# Nanobody designs against a bacterial HTH luxR-type domain-containing protein

Target sequence: MSQPTDPDRFLAQLEQHKGILYTVANAYCQRREDRGDLIQEMVVELWRAYPSFDGRAAFSTFMHRIAVNVAISVFRGESRRIRDALPIEEFGMDLAAADRVRDADSDDLHALHQLISRLDETNRALILLYLEGYGQDDIAEMIGLTATNVATRINRIKQRLQRDYAASEDFA

Starting nanobody (numbered sequentially along the chain): QVQLQESGGGLVQAGGSLRLSCAASGNLSSFYYLGWYRQAPGKEREFVAGILLWLTRYADSVKGRFTISRDNAKNTVYLQMNSLKPEDTAVYYCAAREADSNRLYWGQGTQVTVSS

Computed backbone of the complex, before any changes:
Amino acid sequence: MSQPTDPDRFLAQLEQHKGILYTVANAYCQRREDRGDLIQEMVVELWRAYPSFDGRAAFSTFMHRIAVNVAISVFRGESRRIRDALPIEEFGMDLAAADRVRDADSDDLHALHQLISRLDETNRALILLYLEGYGQDDIAEMIGLTATNVATRINRIKQRLQRDYAASEDFA
Amino acid sequence: QVQLQESGGGLVQAGGSLRLSCAASGNLSSFYYLGWYRQAPGKEREFVAGILLWLTRYADSVKGRFTISRDNAKNTVYLQMNSLKPEDTAVYYCAAREADSNRLYWGQGTQVTVSS
Repeated sequence: MSQPTDPDRFLAQLEQHKGILYTVANAYCQRREDRGDLIQEMVVELWRAYPSFDGRAAFSTFMHRIAVNVAISVFRGESRRIRDALPIEEFGMDLAAADRVRDADSDDLHALHQLISRLDETNRALILLYLEGYGQDDIAEMIGLTATNVATRINRIKQRLQRDYAASEDFA
Repeated sequence: QVQLQESGGGLVQAGGSLRLSCAASGNLSSFYYLGWYRQAPGKEREFVAGILLWLTRYADSVKGRFTISRDNAKNTVYLQMNSLKPEDTAVYYCAAREADSNRLYWGQGTQVTVSS
């Protein structure tokens, strides 16, 4: 098995799991240009952190953690602009593929994603990770909250989404 | 290939109750959306009730009278219909949308007739 820092292995793992980046970017950015910028920042941070990835968790878990934390940071205005970053195409990414992921949503899922987009940046990350099947302990570690705080917040988010969804017009 | 089969329809007097069941041939937990729709003669099919993940929603005309639920262990979706009215008379269909394929599946329908 190649070393975790092998560029070819990183690119293969990125290609296998890149849908995660598209899903997170689509949830945080409405404008196409902003999604491209966010995906670029996610890939840069993944590459920077890859030497520290030890394989004890799945690569998809590592990618989810990086993606949501980059998204939160960008939304808060805490991220540096990347002036010299390579185009996302050099990592096998493109905005057409991101659009296809979003456009594949049914009307039902589209409605849910619209409701999620009204949440603040931290709550958006919490519910996205919850929907991916992560437990509250894992989410707490990824985001830097306590497991009890995560559980309380997710319950509140679910109740809010239930109220908003129940009030929605026809989805059929 | 998923198949959905409704049951529990029939003739009932106004004010009565029925429970519709929709049995799935596959693993119900693989569906992120489950819904009930109805079509009265000469009318378009209309939404009745739905479950999107944990989220429930009802058409205004049935809110407070109908309850949608699911039992993953029995691979079954239910529609509990209380305080039935003649205007609830229709063919009722269940629908389910699968996560992996995003394909929407429909049942064959079950007739509900509410007499005054």

All structures and binding effects described here are computational predictions, not measurements.

## Design 1: L55P and R57S

The predicted takeaway for L55P with R57S is that binding deteriorates sharply against the starting nanobody, the first incumbent. In the binder's CDR2, Leu55 rests against target Leu161, Gln162 and Tyr165. Arg57 lies against target Tyr165, Ala166 and Phe171 and hydrogen-bonds to the Ser168 backbone. The variant yields no reliable pose. Proline constrains the loop and serine has little reach, so either could be responsible.

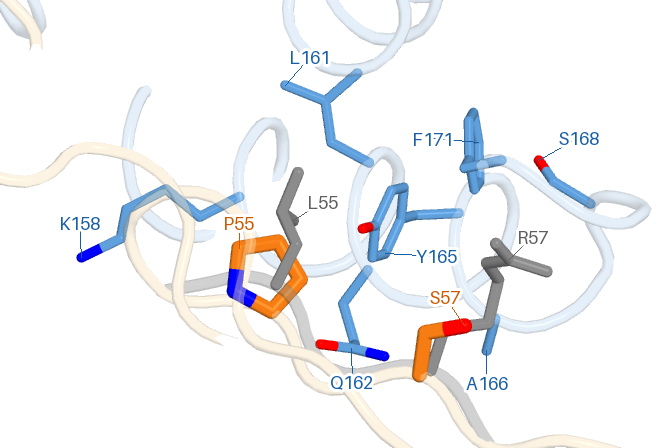
R57S and L55P overlaid on the earlier pose near target Leu161, Gln162, Tyr165 and Phe171, with old side chains gray, new ones orange and target residues blue. Dashes in these pictures mark polar contacts in a single prediction; a bond that most other predictions lack is treated as absent in the text.

## Design 2: L52D and L53N

Introducing L52D and L53N greatly decreases predicted affinity. Binder Leu52 sits against target Asp108, Leu112 and Tyr165, while its CDR2 neighbour Leu53 only grazes target Leu112 and Leu131. The variant cannot be placed with confidence. Both substitutions bring polar groups to a largely hydrophobic surface, and the new aspartate may also repel target Asp108.

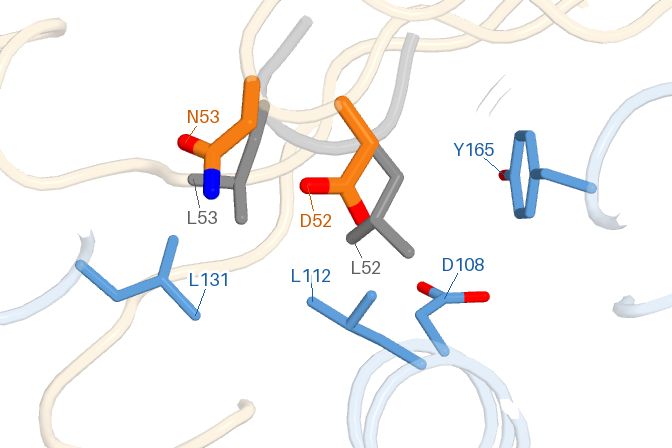
L52D and L53N overlaid on the earlier pose, with target Asp108, Leu112, Leu131 and Tyr165.

## Design 3: L55V

Modelled against the target, L55V falls far below the incumbent. No dependable pose remains, although valine is also hydrophobic. It is shorter than leucine and branches nearer the backbone, which suggests that the site formed by target Leu161, Gln162 and Tyr165 requires a particular reach and shape.

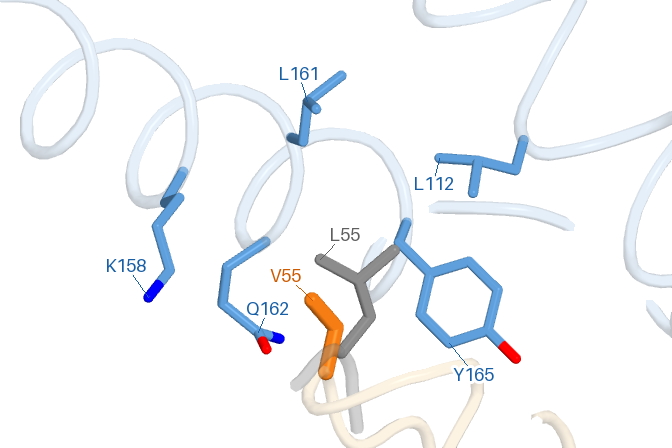
L55V overlaid on the earlier pose, with target Leu112, Lys158, Leu161, Gln162 and Tyr165.

## Design 4: L53F and R57K

With L53F and R57K in place, the binder is expected to bind better. Where leucine made only glancing contact, Phe53 settles against target Leu109, Leu112 and Leu131. Binder Leu55 now reaches target Leu112 too. Lys57 gives up target Ala166 but keeps Tyr165 and Phe171, and hydrogen-bonds to Ser168 and the Asp170 backbone. Fuller hydrophobic packing and rearranged hydrogen bonds could each contribute. Both substitutions carry forward in the new incumbent.

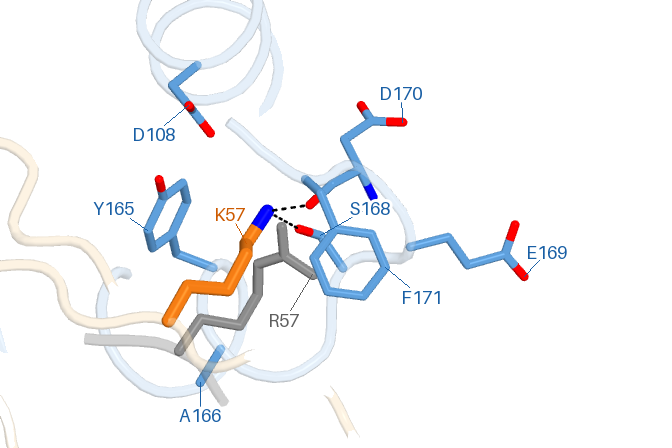
R57K with target Tyr165, Ala166, Ser168, Asp170 and Phe171.

## Design 5: F53V

With F53V, computed binding comes out weaker than for the incumbent. Of the target leucines that the ring covered, valine retains only Leu131. Binder Trp54 also loses target Leu131, and binder Leu55 loses target Leu112. A large side chain here appears both to cover the patch and to help seat the adjoining loop, so Phe53 stays.

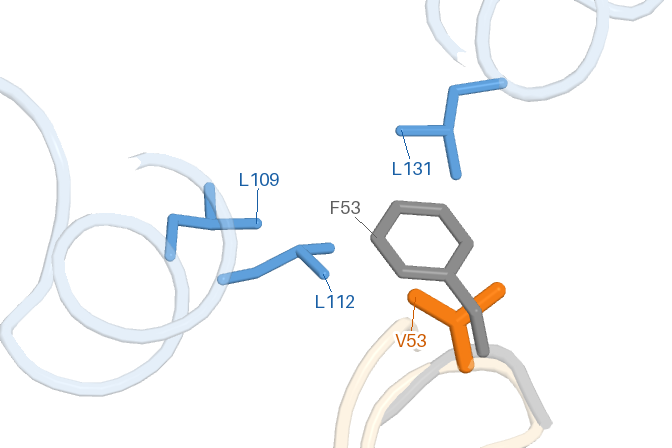
F53V with target Leu109, Leu112 and Leu131.

## Design 6: Y33W

The predicted outcome of Y33W is essentially no change. In the incumbent, CDR1 residue Tyr33 just brushes target Asp108 and Ala172. Tryptophan makes firmer contact with Asp108, but extra aromatic surface against a charged side chain probably offers little. Tyr33 is retained.

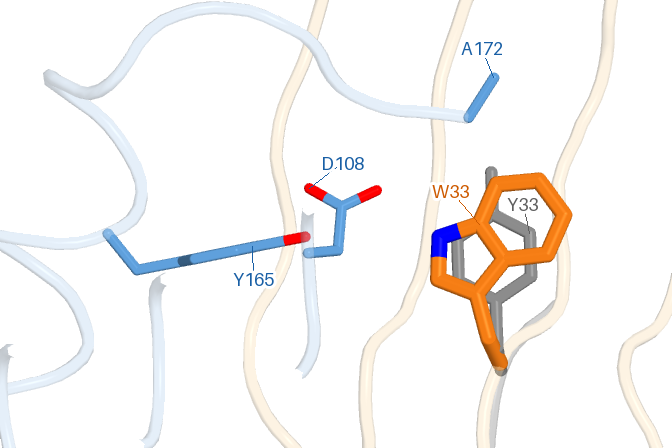
Y33W with target Asp108, Tyr165 and Ala172.

## Design 7: L52K and Y58Q

For L52K with Y58Q, the prediction is that binding deteriorates severely. The model finds no trustworthy pose. Binder Tyr58 has no consistent contact with the target, so suspicion falls on position 52, although an indirect effect of Y58Q remains possible. Lysine might pair with target Asp108, but it also brings a charge toward Leu112 and Tyr165, where burying it would be costly.

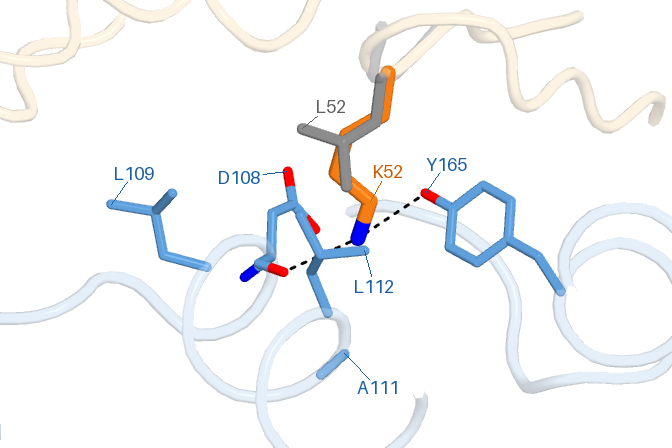
L52K with target Asp108, Leu109, Leu112 and Tyr165.

## Design 8: L55D and R97H

Introducing L55D and R97H lowers expected affinity by a wide margin. Binder Leu55 had been nestled among target Leu112, Leu161, Gln162 and Tyr165, while Arg97 in CDR3 lay against target Ser106. The variant has no convincing placement. A short, charged aspartate seems ill suited to a site where even valine fell short, though the histidine may share the blame.

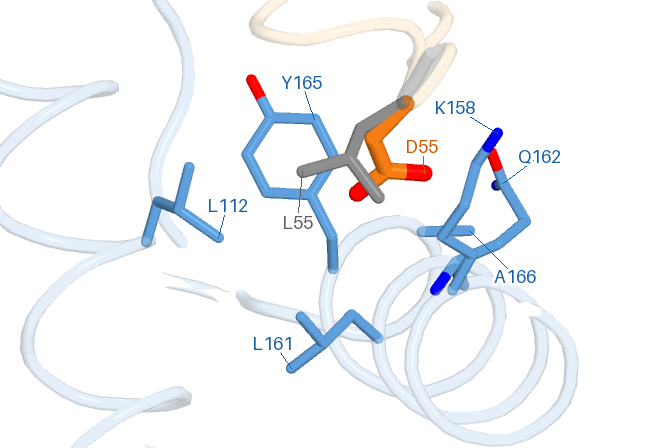
L55D overlaid on the earlier pose, with target Leu112, Leu161, Gln162 and Tyr165.

## Design 9: L52G

The model places L52G far below the incumbent. Glycine removes the side chain that met target Asp108, Leu112 and Tyr165, and the pose becomes uncertain. This single substitution shows that Leu52 matters in its own right, probably by filling that space and perhaps by limiting the flexibility of CDR2.

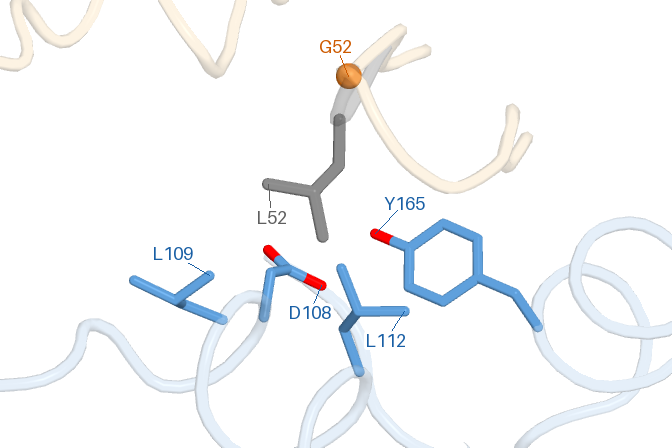
L52G overlaid on the earlier pose, with target Asp108, Leu109, Leu112 and Tyr165.

## Design 10: Y32H

With Y32H in place, the binder is predicted to bind better. Tyrosine and histidine both rest against target Leu109 from this CDR1 position, so the contacts do not explain the gain. His32 joins Phe53 and Lys57 in the new incumbent.

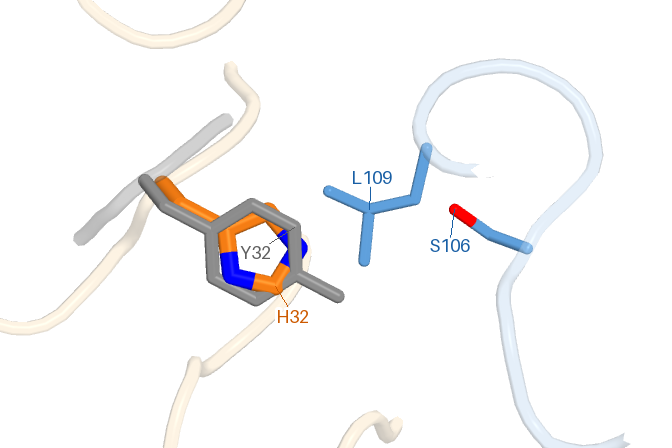
Y32H with target Ser106 and Leu109.

## Design 11: F53Y and W54F

With F53Y and W54F, modelled binding comes out stronger than for the incumbent. Tyr53 keeps target Leu112 and Leu131 but lets go of Leu109. Phe54 occupies the same site as tryptophan, among target Ile127, Tyr130, Leu131, Lys158 and Leu161, without the hydrogen bond to the Lys158 backbone. Binder Tyr33 also loses its contact with target Asp108.

These losses do not account for an improvement. The rings may simply fit better together, and neither can be credited alone. Both carry forward in the new incumbent.

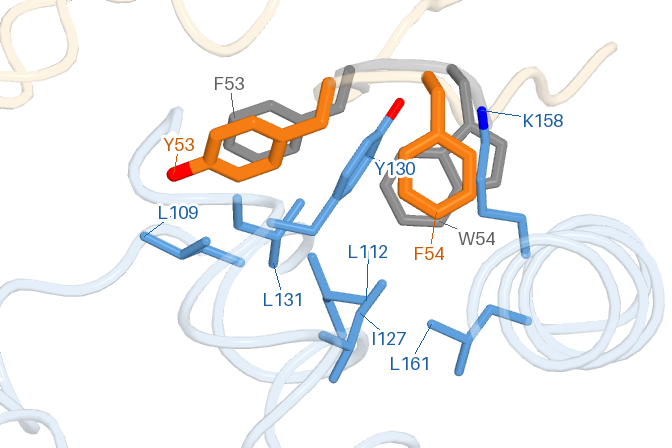
W54F and F53Y with target Leu112, Ile127, Tyr130, Leu131, Lys158 and Leu161.

## Design 12: T56S and N102D

The computed outcome of T56S with N102D is a loss. Position 56 in CDR2 hydrogen-bonds to target Gln162 through its own backbone, and serine preserves that bond. In CDR3, Asn102 bonds to the target Ala104 backbone, whereas Asp102 scarcely reaches it. Aspartate lacks the amide that can donate a hydrogen bond, making it the likelier cause. Binder Arg97 gains a salt bridge to target Asp108, evidently not enough to compensate, and the incumbent stands.

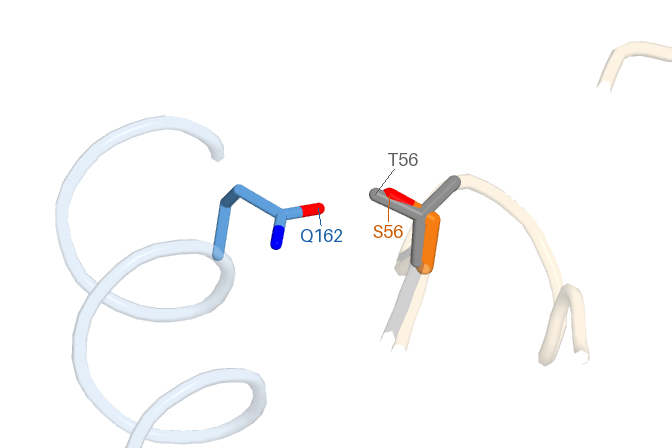
T56S with target Gln162.

## Design 13: L52H and F54Y

The takeaway for L52H with F54Y is a steep decline in predicted binding. His52 keeps target Leu112 and Tyr165 and trades Asp108 for Leu109. Tyr54 gains a hydrogen bond to the target Lys158 backbone but loses Ile127 and Leu161. Elsewhere, binder Tyr33 and Arg97 engage target Asp108, while binder Asn102 loses its bond to target Ala104. The new polar contacts seem a poor exchange for hydrophobic packing, though the two substitutions cannot be separated.

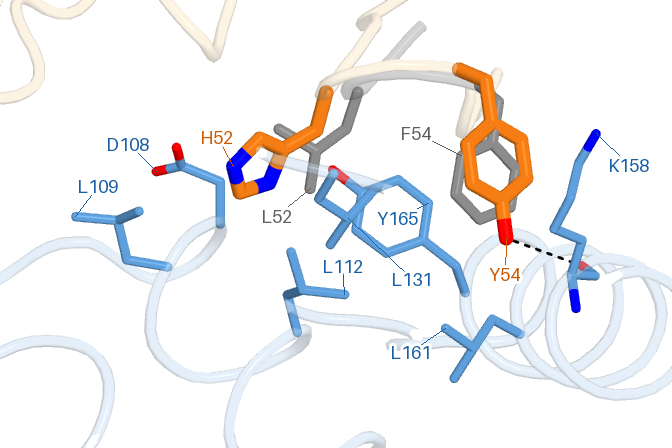
F54Y and L52H with target Asp108, Leu109, Leu112, Leu131, Lys158, Leu161 and Tyr165.

## Design 14: Y53L and L55V

Introducing Y53L and L55V decreases modelled affinity drastically. No credible pose emerges. Leu53 was compatible with a pose in the starting nanobody, whereas L55V alone disrupted it in design 3, so valine is the stronger suspect. Removing the ring that covered target Leu112 and Leu131 may add to the damage.

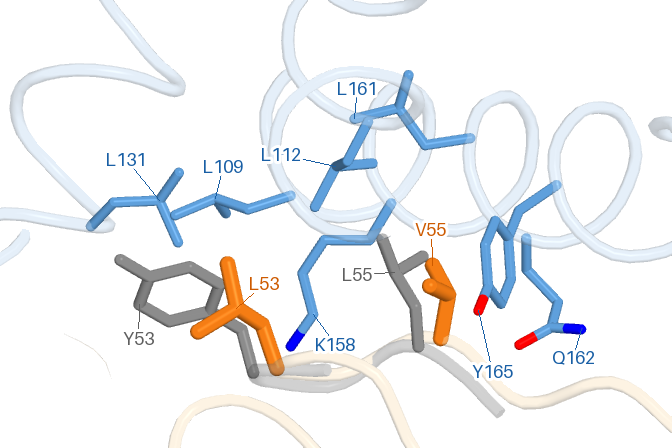
L55V and Y53L overlaid on the earlier pose, with target Leu112, Leu131, Leu161, Gln162 and Tyr165.

## Design 15: R97H

In the predictions, R97H ranks below the incumbent. The shorter histidine makes only faint contact with target Ser106, and binder Asn102 loses its hydrogen bond to the target Ala104 backbone. Arginine may help hold this part of CDR3 against the target, and it is kept.

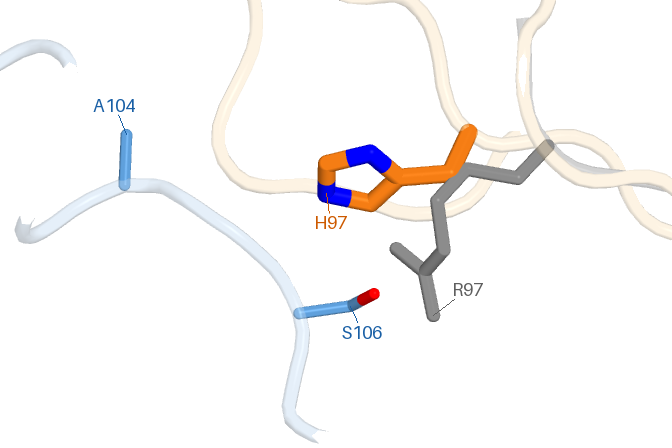
R97H with target Ala104 and Ser106.

## Design 16: R97M

With R97M in place, the binder is expected to bind less well. Methionine preserves the contact with target Ser106, so lost packing does not explain the result. Both methionine and the mostly neutral histidine give up arginine's positive charge, which may matter near target Asp108 even though a salt bridge forms only in some designs. Arg97 stays.

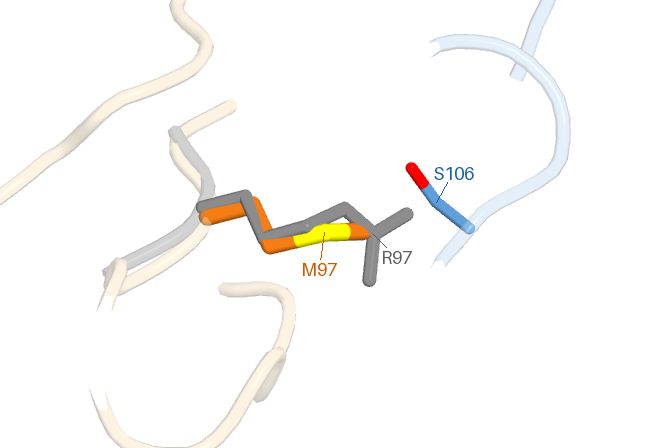
R97M with target Ser106.

## Design 17: F54Y and K57V

With F54Y and K57V, predicted binding comes out far weaker than for the incumbent. The binder has no well-defined pose. Valine cannot reproduce lysine's side-chain hydrogen bonding at target Ser168 and probably lacks the reach to cover Tyr165 and Phe171. Tyr54 again brings a hydroxyl to a mostly hydrophobic site. Either substitution could drive the loss.

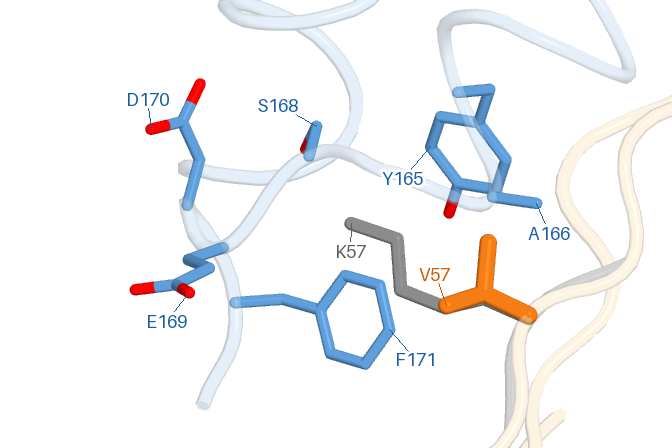
K57V overlaid on the earlier pose, with target Tyr165, Ser168, Asp170 and Phe171.

## The best design

Design 11 is the best overall, carrying Y32H, L53Y, W54F and R57K relative to the start. It is predicted to bind far better than the starting nanobody, with moderate confidence in the modelled interface.

Final sequence: QVQLQESGGGLVQAGGSLRLSCAASGNLSSFHYLGWYRQAPGKEREFVAGILYFLTKYADSVKGRFTISRDNAKNTVYLQMNSLKPEDTAVYYCAAREADSNRLYWGQGTQVTVSS

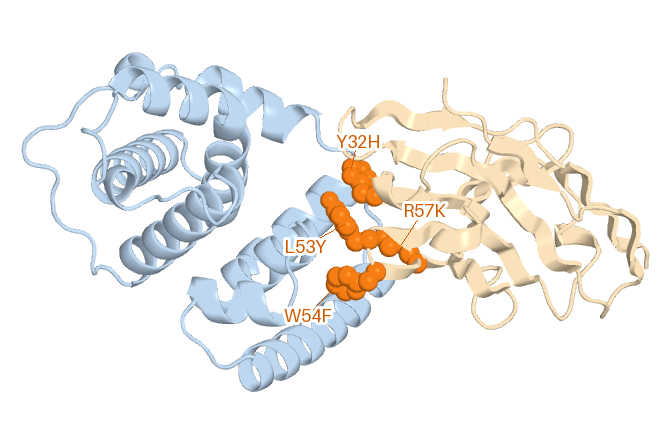
The whole final complex, with the target pale blue, the binder pale orange and side chains that differ from the start as orange spheres.

## What this target wants from a binder

The predictions favor a hydrophobic CDR2 fitted against the target's helices. Leucine is preferred at binder position 52, against target Asp108, Leu112 and Tyr165, and at 55, against target Leu112, Leu161, Gln162 and Tyr165. Position 53 does best with an aromatic ring over target Leu112 and Leu131. Position 54 takes tryptophan or, in the best design, phenylalanine paired with Tyr53, filling the site lined by target Ile127, Tyr130, Leu131, Lys158 and Leu161.

Around that core, the models favor a long, basic side chain at binder position 57, lying along target Tyr165 and Phe171 and bonding to Ser168. Framework Phe47 also meets target Phe171, and the backbone of binder Thr56 bonds to target Gln162. In CDR3, Arg97 is preferred beside target Ser106, and Asn102 supplies a hydrogen bond to the target Ala104 backbone. In CDR1, histidine is favored over tyrosine at 32, while enlarging 33 brings no clear benefit.

The clearest things to avoid, each tested alone, are glycine at binder position 52, valine at 53 or 55, and histidine or methionine at 97. Polar or charged residues at 52 and 55, proline at 55, tyrosine at 54, short side chains at 57 and aspartate at 102 also look unfavorable, though that evidence comes only from paired substitutions. Across these predictions, preserving the hydrophobic fit appears to matter more than adding a hydrogen bond or salt bridge.